Interviewer: How does a small helical binder cover a site that mixes aromatic rings, which favor nonpolar partners, with acidic groups, which need polar ones? That is the problem posed by our target, a bacterial Nudix hydrolase domain-containing protein.

The target sequence is: MDLDFSDGKRNECLDCGWVYYQNPVAAVVAVMMFKQKLLLLRRAVDPGRGLLDLPGGFVEFGETAEEALRRELKEELMIESVDLSYFTSAPNHYHYLGVPYQTLDFFFLGKISQAPKEFDSGEILEICWRDPDKIDPNEVAFPSMYQIIRKLLES

The starting minibinder, 82 residues long, is: SPVLRDERALRHLEQFMAKTRRQIARVEDHVRETGYESKVDRAVLAQLREPLASVEEGYAKVQVLHAAHRREYRRLGLSPDQ

Predicted complex (target, then binder):
Amino acid sequence: MDLDFSDGKRNECLDCGWVYYQNPVAAVVAVMMFKQKLLLLRRAVDPGRGLLDLPGGFVEFGETAEEALRRELKEELMIESVDLSYFTSAPNHYHYLGVPYQTLDFFFLGKISQAPKEFDSGEILEICWRDPDKIDPNEVAFPSMYQIIRKLLES
Amino acid sequence: SPVLRDERALRHLEQFMAKTRRQIARVEDHVRETGYESKVDRAVLAQLREPLASVEEGYAKVQVLHAAHRREYRRLGLSPDQ
């Protein structure tokens, strides 16, 4: 029997009884508007190098989703204070360097008092501002992000 | 037989370990080539390394069990297909 973790299901070796449960990676994502423009980041790294992304990252052990997102916003954009409210979640399926992995993304609406001017150049090529109703789906790194932006516009 | 069952288990675990080690190597090579370990690199490596460690532990246990089954079959004069 072949062992496979790609679908997030229970994995079992029938010959020896070894069992492993693969869980999705928890991710947190900020949807932030300033002067009616959506804050987007052009990715400096794979996957999706050169495409637009929302600020965010992965939840680490011992963090709430909100704590993780505040940490990521501080690291990526030097944002020290933000008013966050939970909006929705969505699953994602990625392939990276021939490795499939899955995430559950928690999306938060963020209110900021000023536009960030600095960013972590290791992960980010530039800060991009877009009218949310004019975003080209071919410019965005991840389809779930585009779908969530559309859902926000319809609310 | 338990001897043949153990052999099948070892082969399956070896295949998993080899596949997973190749996946880890691809990500590690990418980090080395770019000189930067991204958030995605860290997350993918963690998701690969955790089950690999679990399988390595299980593999060692099956090896011990297999040796014991082979000793018992020799003691009883049995062949592995019995």

Designer: All the structures and binding outcomes here are computed, and no experiment backs them. The binder's first helix runs from target Asp15 and Cys16 to target Leu97. A loop leads into the second helix, where binder Lys39 pairs with target Glu72 and Glu76, and later residues cover target Phe58, Tyr20 and Trp18. Each trial alters the best design so far, the template.

Interviewer: The first trial changes Phe16 to Trp and Arg26 to His in the first helix. Phe16 rests on target Leu3 and Phe5, and Arg26 hydrogen-bonds to the backbone of target Leu97. Does this make the binder less effective?

Designer: Yes, it is predicted to be less effective. Trp16 keeps the same partners, while His26 touches Leu97 without the hydrogen bond. Binder Leu13 and Val40 also lose contacts, so the bulkier ring may shift the fit, but either substitution could be responsible.

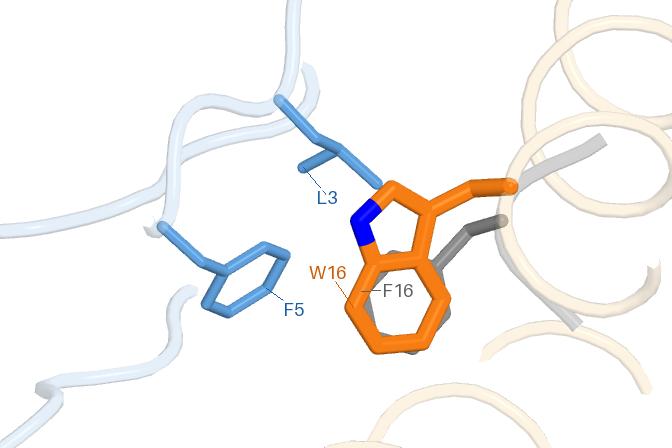
Binder Phe16 to Trp, with the old side chain gray, the new one orange, and target Leu3 and Phe5 blue. Each close-up shows one of several predicted models, with close polar atoms joined by dashes; a bond that most other predictions lack is treated as absent in the text.

Interviewer: In the second helix, Pro51 lies against target Phe5 and Tyr20, while Gly58 has no steady partner. How does Pro51 to Lys with Gly58 to His rank?

Designer: Above the template in predicted binding, so both are carried forward. Lys51 stays on Tyr20 and hydrogen-bonds to target Gln22. His58 meets target Cys16 and Trp18, bonding to the Cys16 backbone. Replacing proline and glycine may also steady the helix, though the credit cannot be divided.

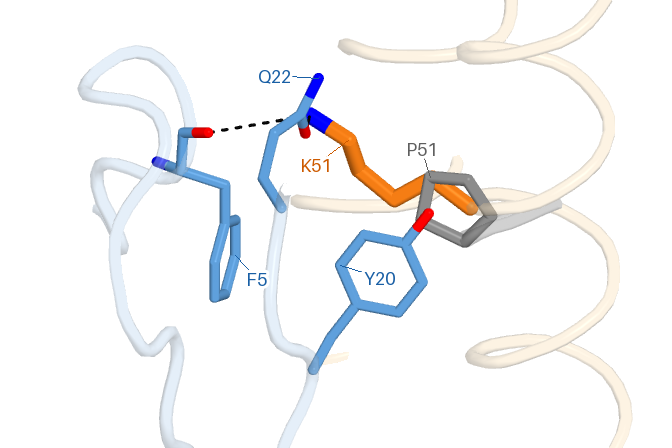
Binder Pro51 to Lys, with target Phe5, Tyr20 and Gln22.

Interviewer: Along that helix, Val55 touches target Trp18 and Val62 touches target Cys16. True or false: Val55 to Leu with Val62 to Ile weakens binding.

Designer: False; predicted binding barely shifts, and the template stays. Leu55 still meets Trp18, while Ile62 only grazes Cys16. The added carbons seem to find nothing useful to fill.

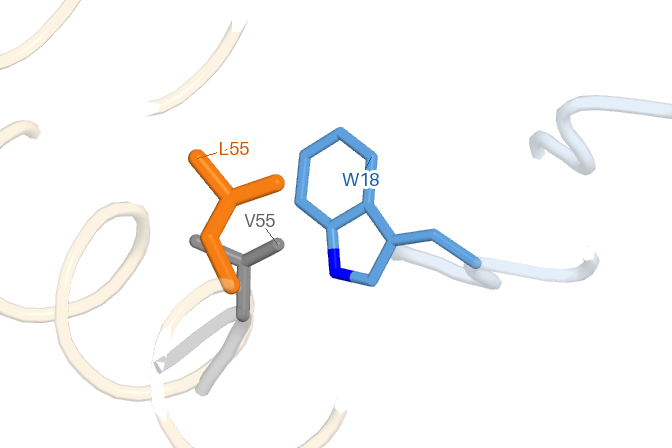
Binder Val55 to Leu, with target Trp18.

Interviewer: His12, in the first helix, hydrogen-bonds to target Asp15. Does His12 to Gln make the binder less effective?

Designer: No, it is modelled as equally effective, so His12 remains. Gln12 keeps the bond and adds contact with target Cys13. An amide can apparently stand in for the ring.

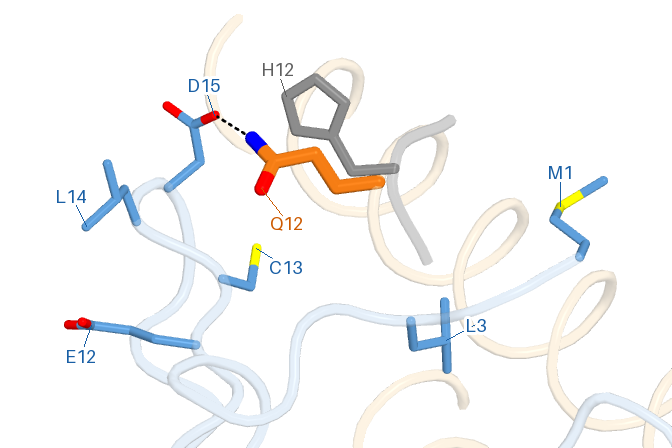
Binder His12 to Gln, with target residues including Cys13 and Asp15.

Interviewer: The binder's loop places Tyr36 against target Val45, Gly122 and Glu123, with a hydrogen bond to Glu123. Where does Tyr36 to His rank?

Designer: Level with the template in the predictions, and it is not adopted. His36 leaves Val45 but retains Gly122 and the bond to Glu123, which may be enough here.

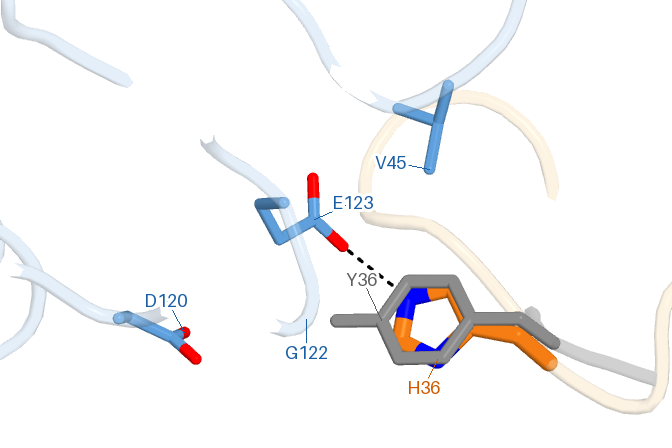
Binder Tyr36 to His, with target Val45, Asp120, Gly122 and Glu123.

Interviewer: Early in the first helix, Arg8 forms a salt bridge with target Asp15. True or false: Arg8 to Lys weakens binding.

Designer: False; computed binding hardly moves, and Arg8 stays. Lysine carries the same positive charge and forms the same bridge.

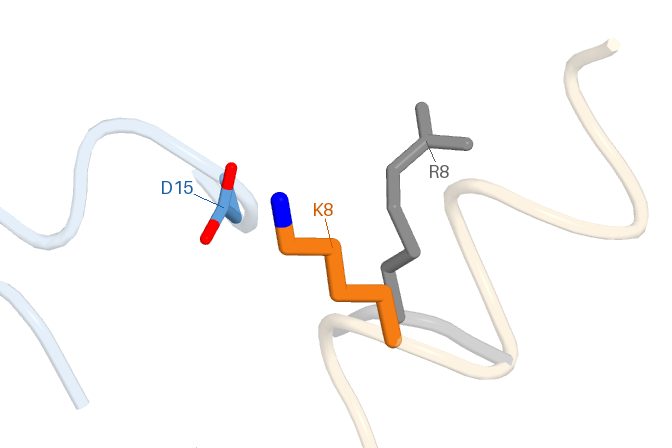
Binder Arg8 to Lys, with target Asp15.

Interviewer: Gln23 in the first helix and Val44 in the second both touch target Val99, and Val44 also meets target Tyr101. Is the binder less effective with Gln23 to Met and Val44 to Phe?

Designer: Yes, by prediction, so both are dropped. Met23 adds target Leu97, and Phe44 reaches target Phe58, Tyr96 and Tyr101. However, binder Lys39 loses its close fit against target Phe58 and Glu72. The large ring may crowd that region, although its effect is not isolated.

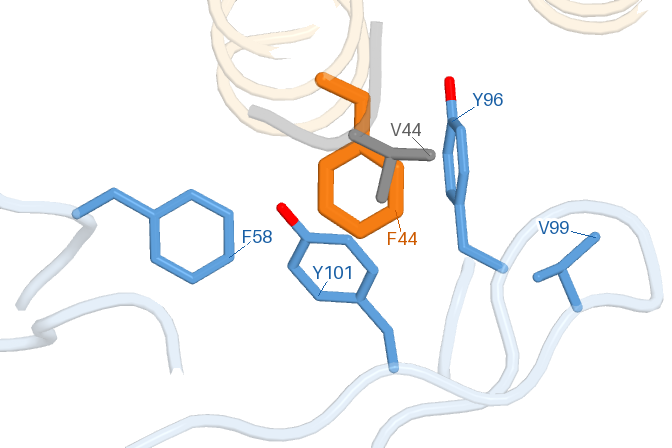
Binder Val44 to Phe, with target Phe58, Tyr96, Val99 and Tyr101.

Interviewer: Back to the binder's salt bridge with target Asp15: how does Arg8 to Ala rank?

Designer: Level in predicted binding, leaving the template unchanged. Ala8 has no lasting contact with the target, so the bridge appears dispensable, perhaps because water competes well for these charges.

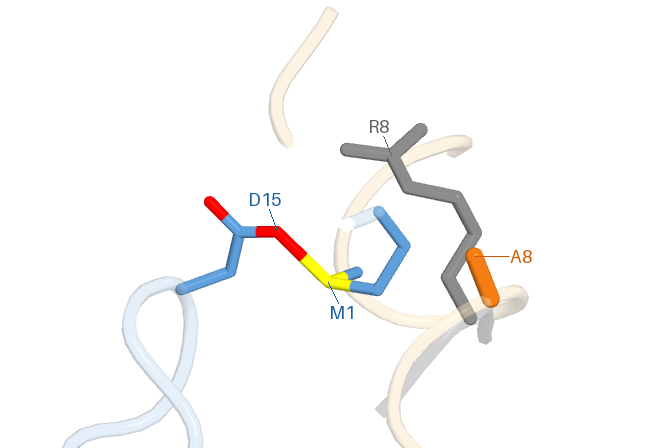
Binder Arg8 to Ala, with target Met1 and Asp15.

Interviewer: True or false: His12 to Ala, at the position hydrogen-bonded to target Asp15, weakens binding.

Designer: False; the prediction is about the same, and His12 stays. Ala12 gives up the bond and touches target Leu3. With both glutamine and alanine tolerated, this position seems undemanding.

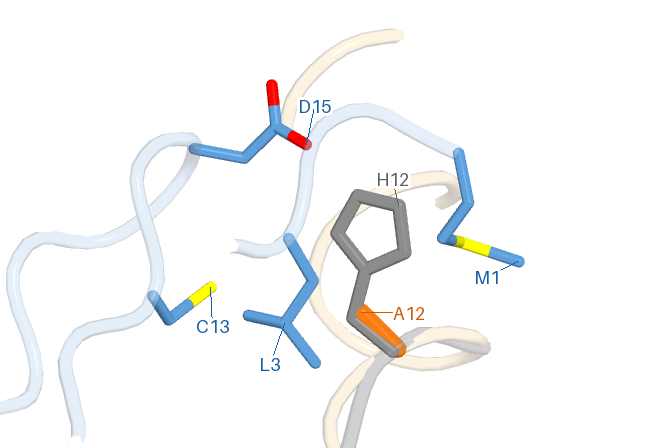
Binder His12 to Ala, with target Met1, Leu3, Cys13 and Asp15.

Interviewer: In the first helix, Leu13 sits against target Cys16 and Trp18, and Arg26 bonds to the target's Leu97 backbone. Does Leu13 to Tyr with Arg26 to Leu make the binder less effective?

Designer: Yes, it is expected to bind less well. Tyr13 adds target Leu3 and Cys13, but Leu26 scarcely reaches Leu97, and binder Gln47 and His58 each lose a hydrogen bond. Either tyrosine's bulk or the loss of arginine could explain it, and neither substitution is kept.

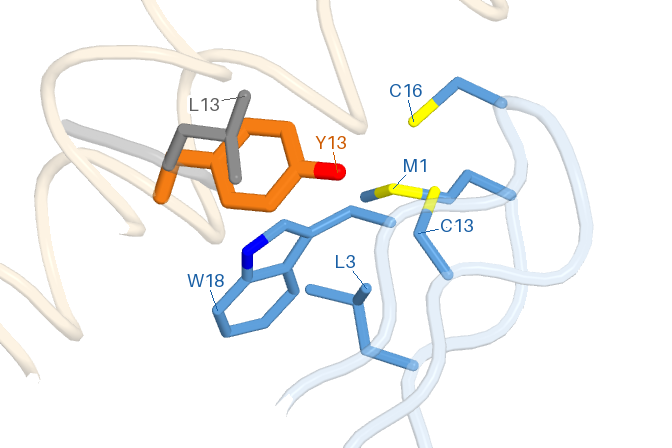
Binder Leu13 to Tyr, with target Met1, Leu3, Cys13, Cys16 and Trp18.

Interviewer: Arg5, near the binder's start, leans on target Asp15. Where does Arg5 to Tyr rank?

Designer: Level with the template in modelled binding, so Arg5 remains. The ring only skims target Leu14 through Gly17, probably burying too little surface to matter.

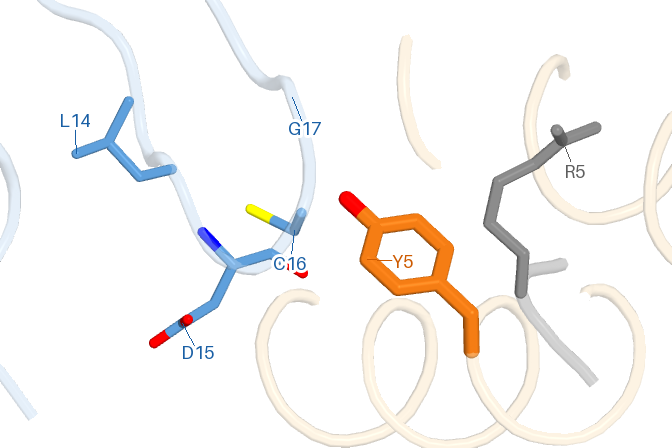
Binder Arg5 to Tyr, with target Leu14, Asp15, Cys16 and Gly17.

Interviewer: Ala9, in the first helix, touches target Asp15 and Cys16. Gln47, in the second, touches target Val25 and hydrogen-bonds to target Gln22 and the Asn23 backbone. True or false: Ala9 to Ile with Gln47 to His weakens binding.

Designer: True, predicted binding weakens, and the template stands. Ile9 keeps its partners, while His47 retains only Gln22. Binder Leu13 loses target Cys16 and Trp18, suggesting that isoleucine props the helix away, though histidine may contribute too.

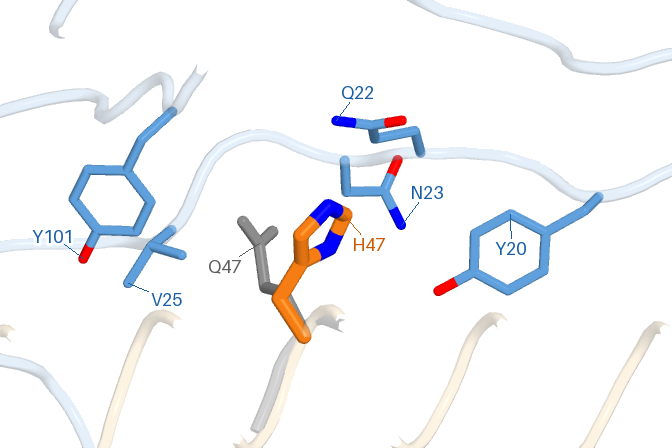
Binder Gln47 to His, with target residues including Gln22, Asn23 and Val25.

Interviewer: Arg5 touches target Asp15, and Val55 touches target Trp18. Does Arg5 to Ala with Val55 to Leu make the binder less effective?

Designer: No, it is computed to be equally effective, and neither is adopted. Leu55 stays on Trp18, Ala5 has no steady partner, and binder Arg8 and Ala9 let go of Asp15. Those Asp15 contacts again look minor.

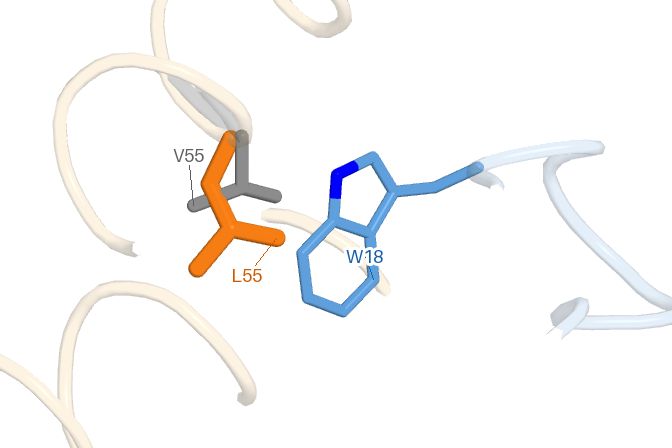
Binder Val55 to Leu, beside target Trp18.

Interviewer: How does Gln47 to Met rank, given that the glutamine bonds to target Gln22 and Asn23 and touches target Val25?

Designer: Above the template in predicted binding, so Met47 is carried forward. It lies against target Gln22 and Tyr101. Glutamine's hydrogen bonds go, as does the one from binder His58 to target Cys16. A flexible nonpolar chain beside an aromatic ring may be worth more than polar bonds that require shedding water.

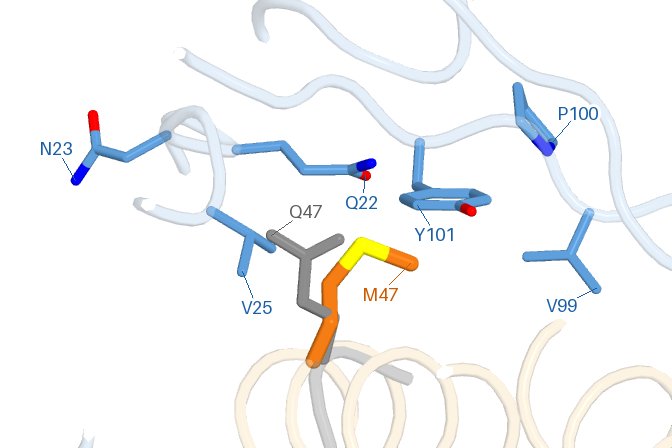
Binder Gln47 to Met, with target residues including Gln22, Asn23, Val25 and Tyr101.

Interviewer: Ser54, in the second helix, hydrogen-bonds to target Trp18 and touches target Tyr20. True or false: Ser54 to Asp weakens binding.

Designer: False, predicted binding strengthens, and Asp54 joins the template. Its partners are unchanged, so the contacts alone do not explain the gain. A carboxylate may accept a stronger hydrogen bond from the tryptophan's ring NH.

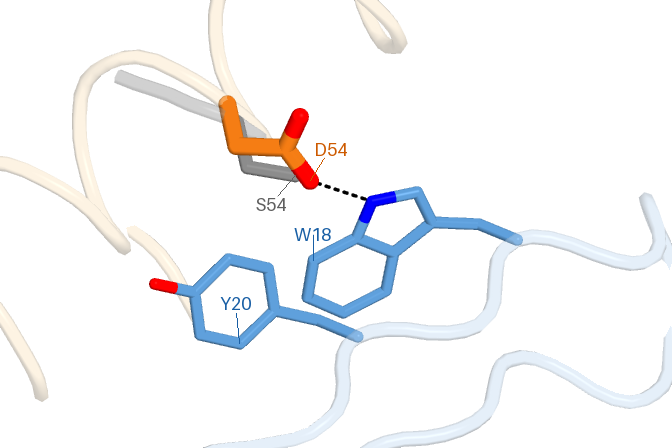
Binder Ser54 to Asp, with target Trp18 and Tyr20.

Interviewer: Earlier in that helix, Ala43 rests on target Phe58. Does Ala43 to Gly make the binder less effective?

Designer: Yes, it is modelled as less effective, so Ala43 stays. Gly43 hardly reaches Phe58, and binder Lys39 and Val40 lose that ring too. The methyl group probably supports this cluster, and glycine may also loosen the helix.

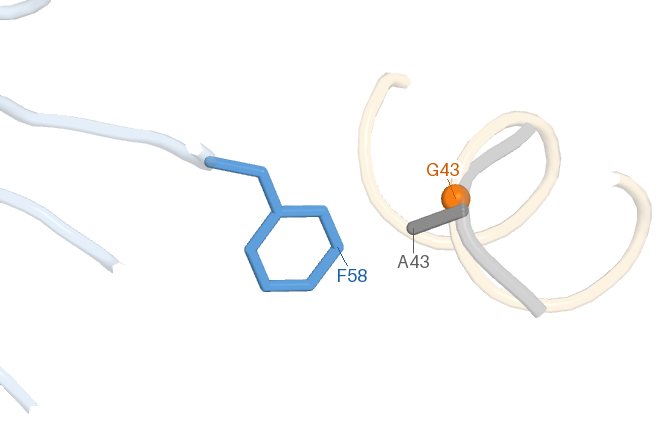
Binder Ala43 to Gly, with target Phe58.

Interviewer: Take Arg26 to Lys with Ala43 to Glu, at the positions bonded to target Leu97 and resting on target Phe58. How does that rank?

Designer: Level in the predictions, so the template holds. Lys26 touches Leu97 without the hydrogen bond, while Glu43 keeps Phe58 and adds target Val25. Unless the effects cancel, the Arg26 bond is not essential, and glutamate's carbons can serve in place of alanine's methyl.

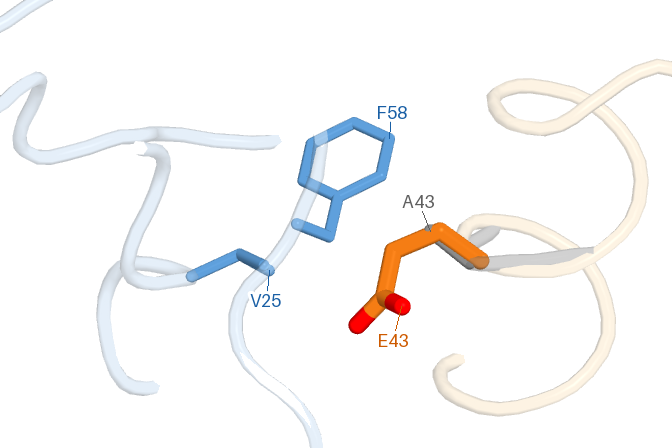
Binder Ala43 to Glu, with target Val25 and Phe58.

Interviewer: Tyr36 meets target Val45, Gly122 and Glu123, while Lys51 touches target Tyr20 and bonds to target Gln22. True or false: Tyr36 to His with Lys51 to Ala weakens binding.

Designer: True, computed binding is weaker, and both are dropped. His36 loses Val45 but still bonds to Glu123; Ala51 keeps Tyr20 but loses Gln22. Since His36 alone makes little difference on an earlier template, losing the lysine is the likelier cause.

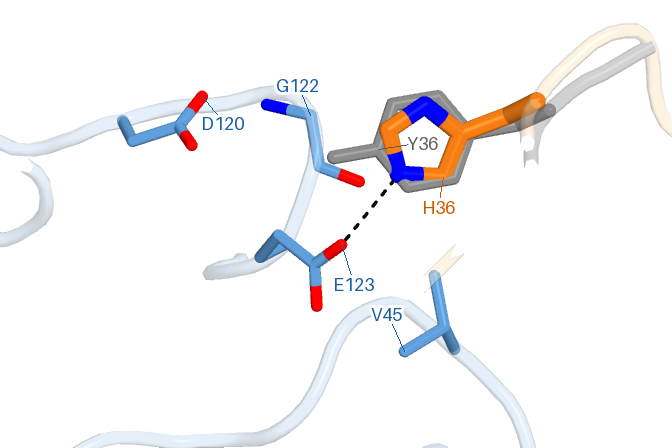
Binder Tyr36 to His, beside target Val45, Asp120, Gly122 and Glu123.

Interviewer: Val27, in the first helix, sits against target Leu97. Does Val27 to Thr make the binder less effective?

Designer: Yes, it is predicted to be far less effective. Thr27 touches target Tyr96 instead, and distant binder residues Ala9, His12 and Gln15 lose contacts. Threonine resembles valine in shape but swaps a methyl for a hydroxyl, which may suit this nonpolar spot so poorly that the helix shifts.

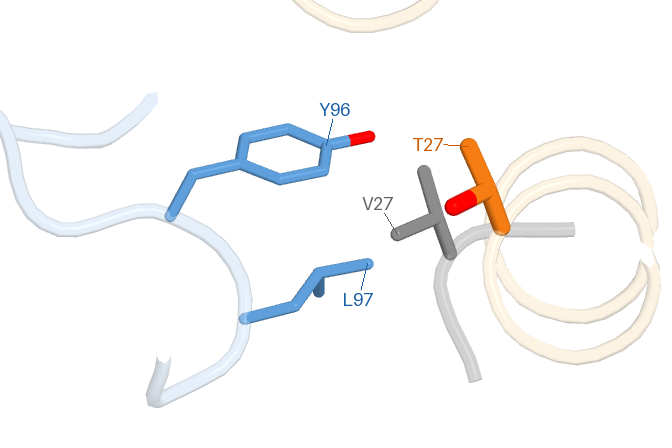
Binder Val27 to Thr, with target Tyr96 and Leu97.

Interviewer: Which design is best overall?

Designer: The one carrying Gln47 to Met, Pro51 to Lys, Ser54 to Asp and Gly58 to His. Its predicted binding is far better than the starting design's, and its interface is modelled with confidence.

Its sequence is: SPVLRDERALRHLEQFMAKTRRQIARVEDHVRETGYESKVDRAVLAMLREKLADVEEHYAKVQVLHAAHRREYRRLGLSPDQ

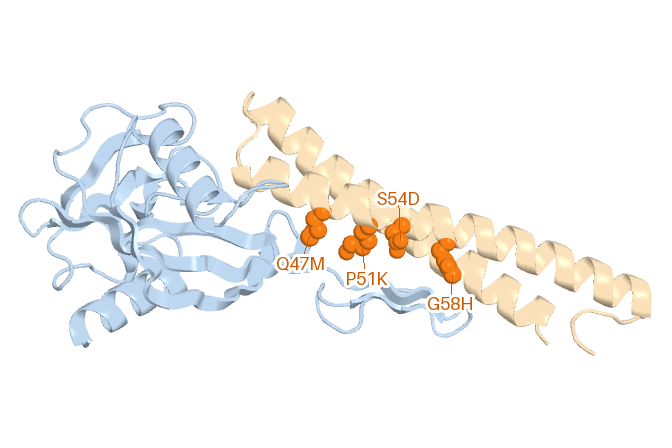
The final complex, with the target pale blue, the binder pale orange, and side chains that differ from the start as orange spheres.

Interviewer: What does this target want from a binder?

Designer: The predictions favor nonpolar valine at binder position 27 against target Leu97, some side-chain carbon at 43 against target Phe58, and methionine at 47 beside target Tyr101. Further along, they favor aspartate at 54 to bond with target Trp18, and the pair of Lys51, reaching target Tyr20 and Gln22, and His58, covering target Cys16 and Trp18. Binder Lys39 meets the target's acidic Glu72 and Glu76, and binder Val40 and Asp41 meet target Tyr96, though no trial substitutes those three.

Binder positions 5, 8 and 12, around target Asp15, tolerate change without predicted gain. The predictions disfavor glycine at 43 and especially threonine at 27. Less certainly, since these come from paired substitutions, they disfavor shortening Lys51 or adding bulk at 9, 13, 16 or 44.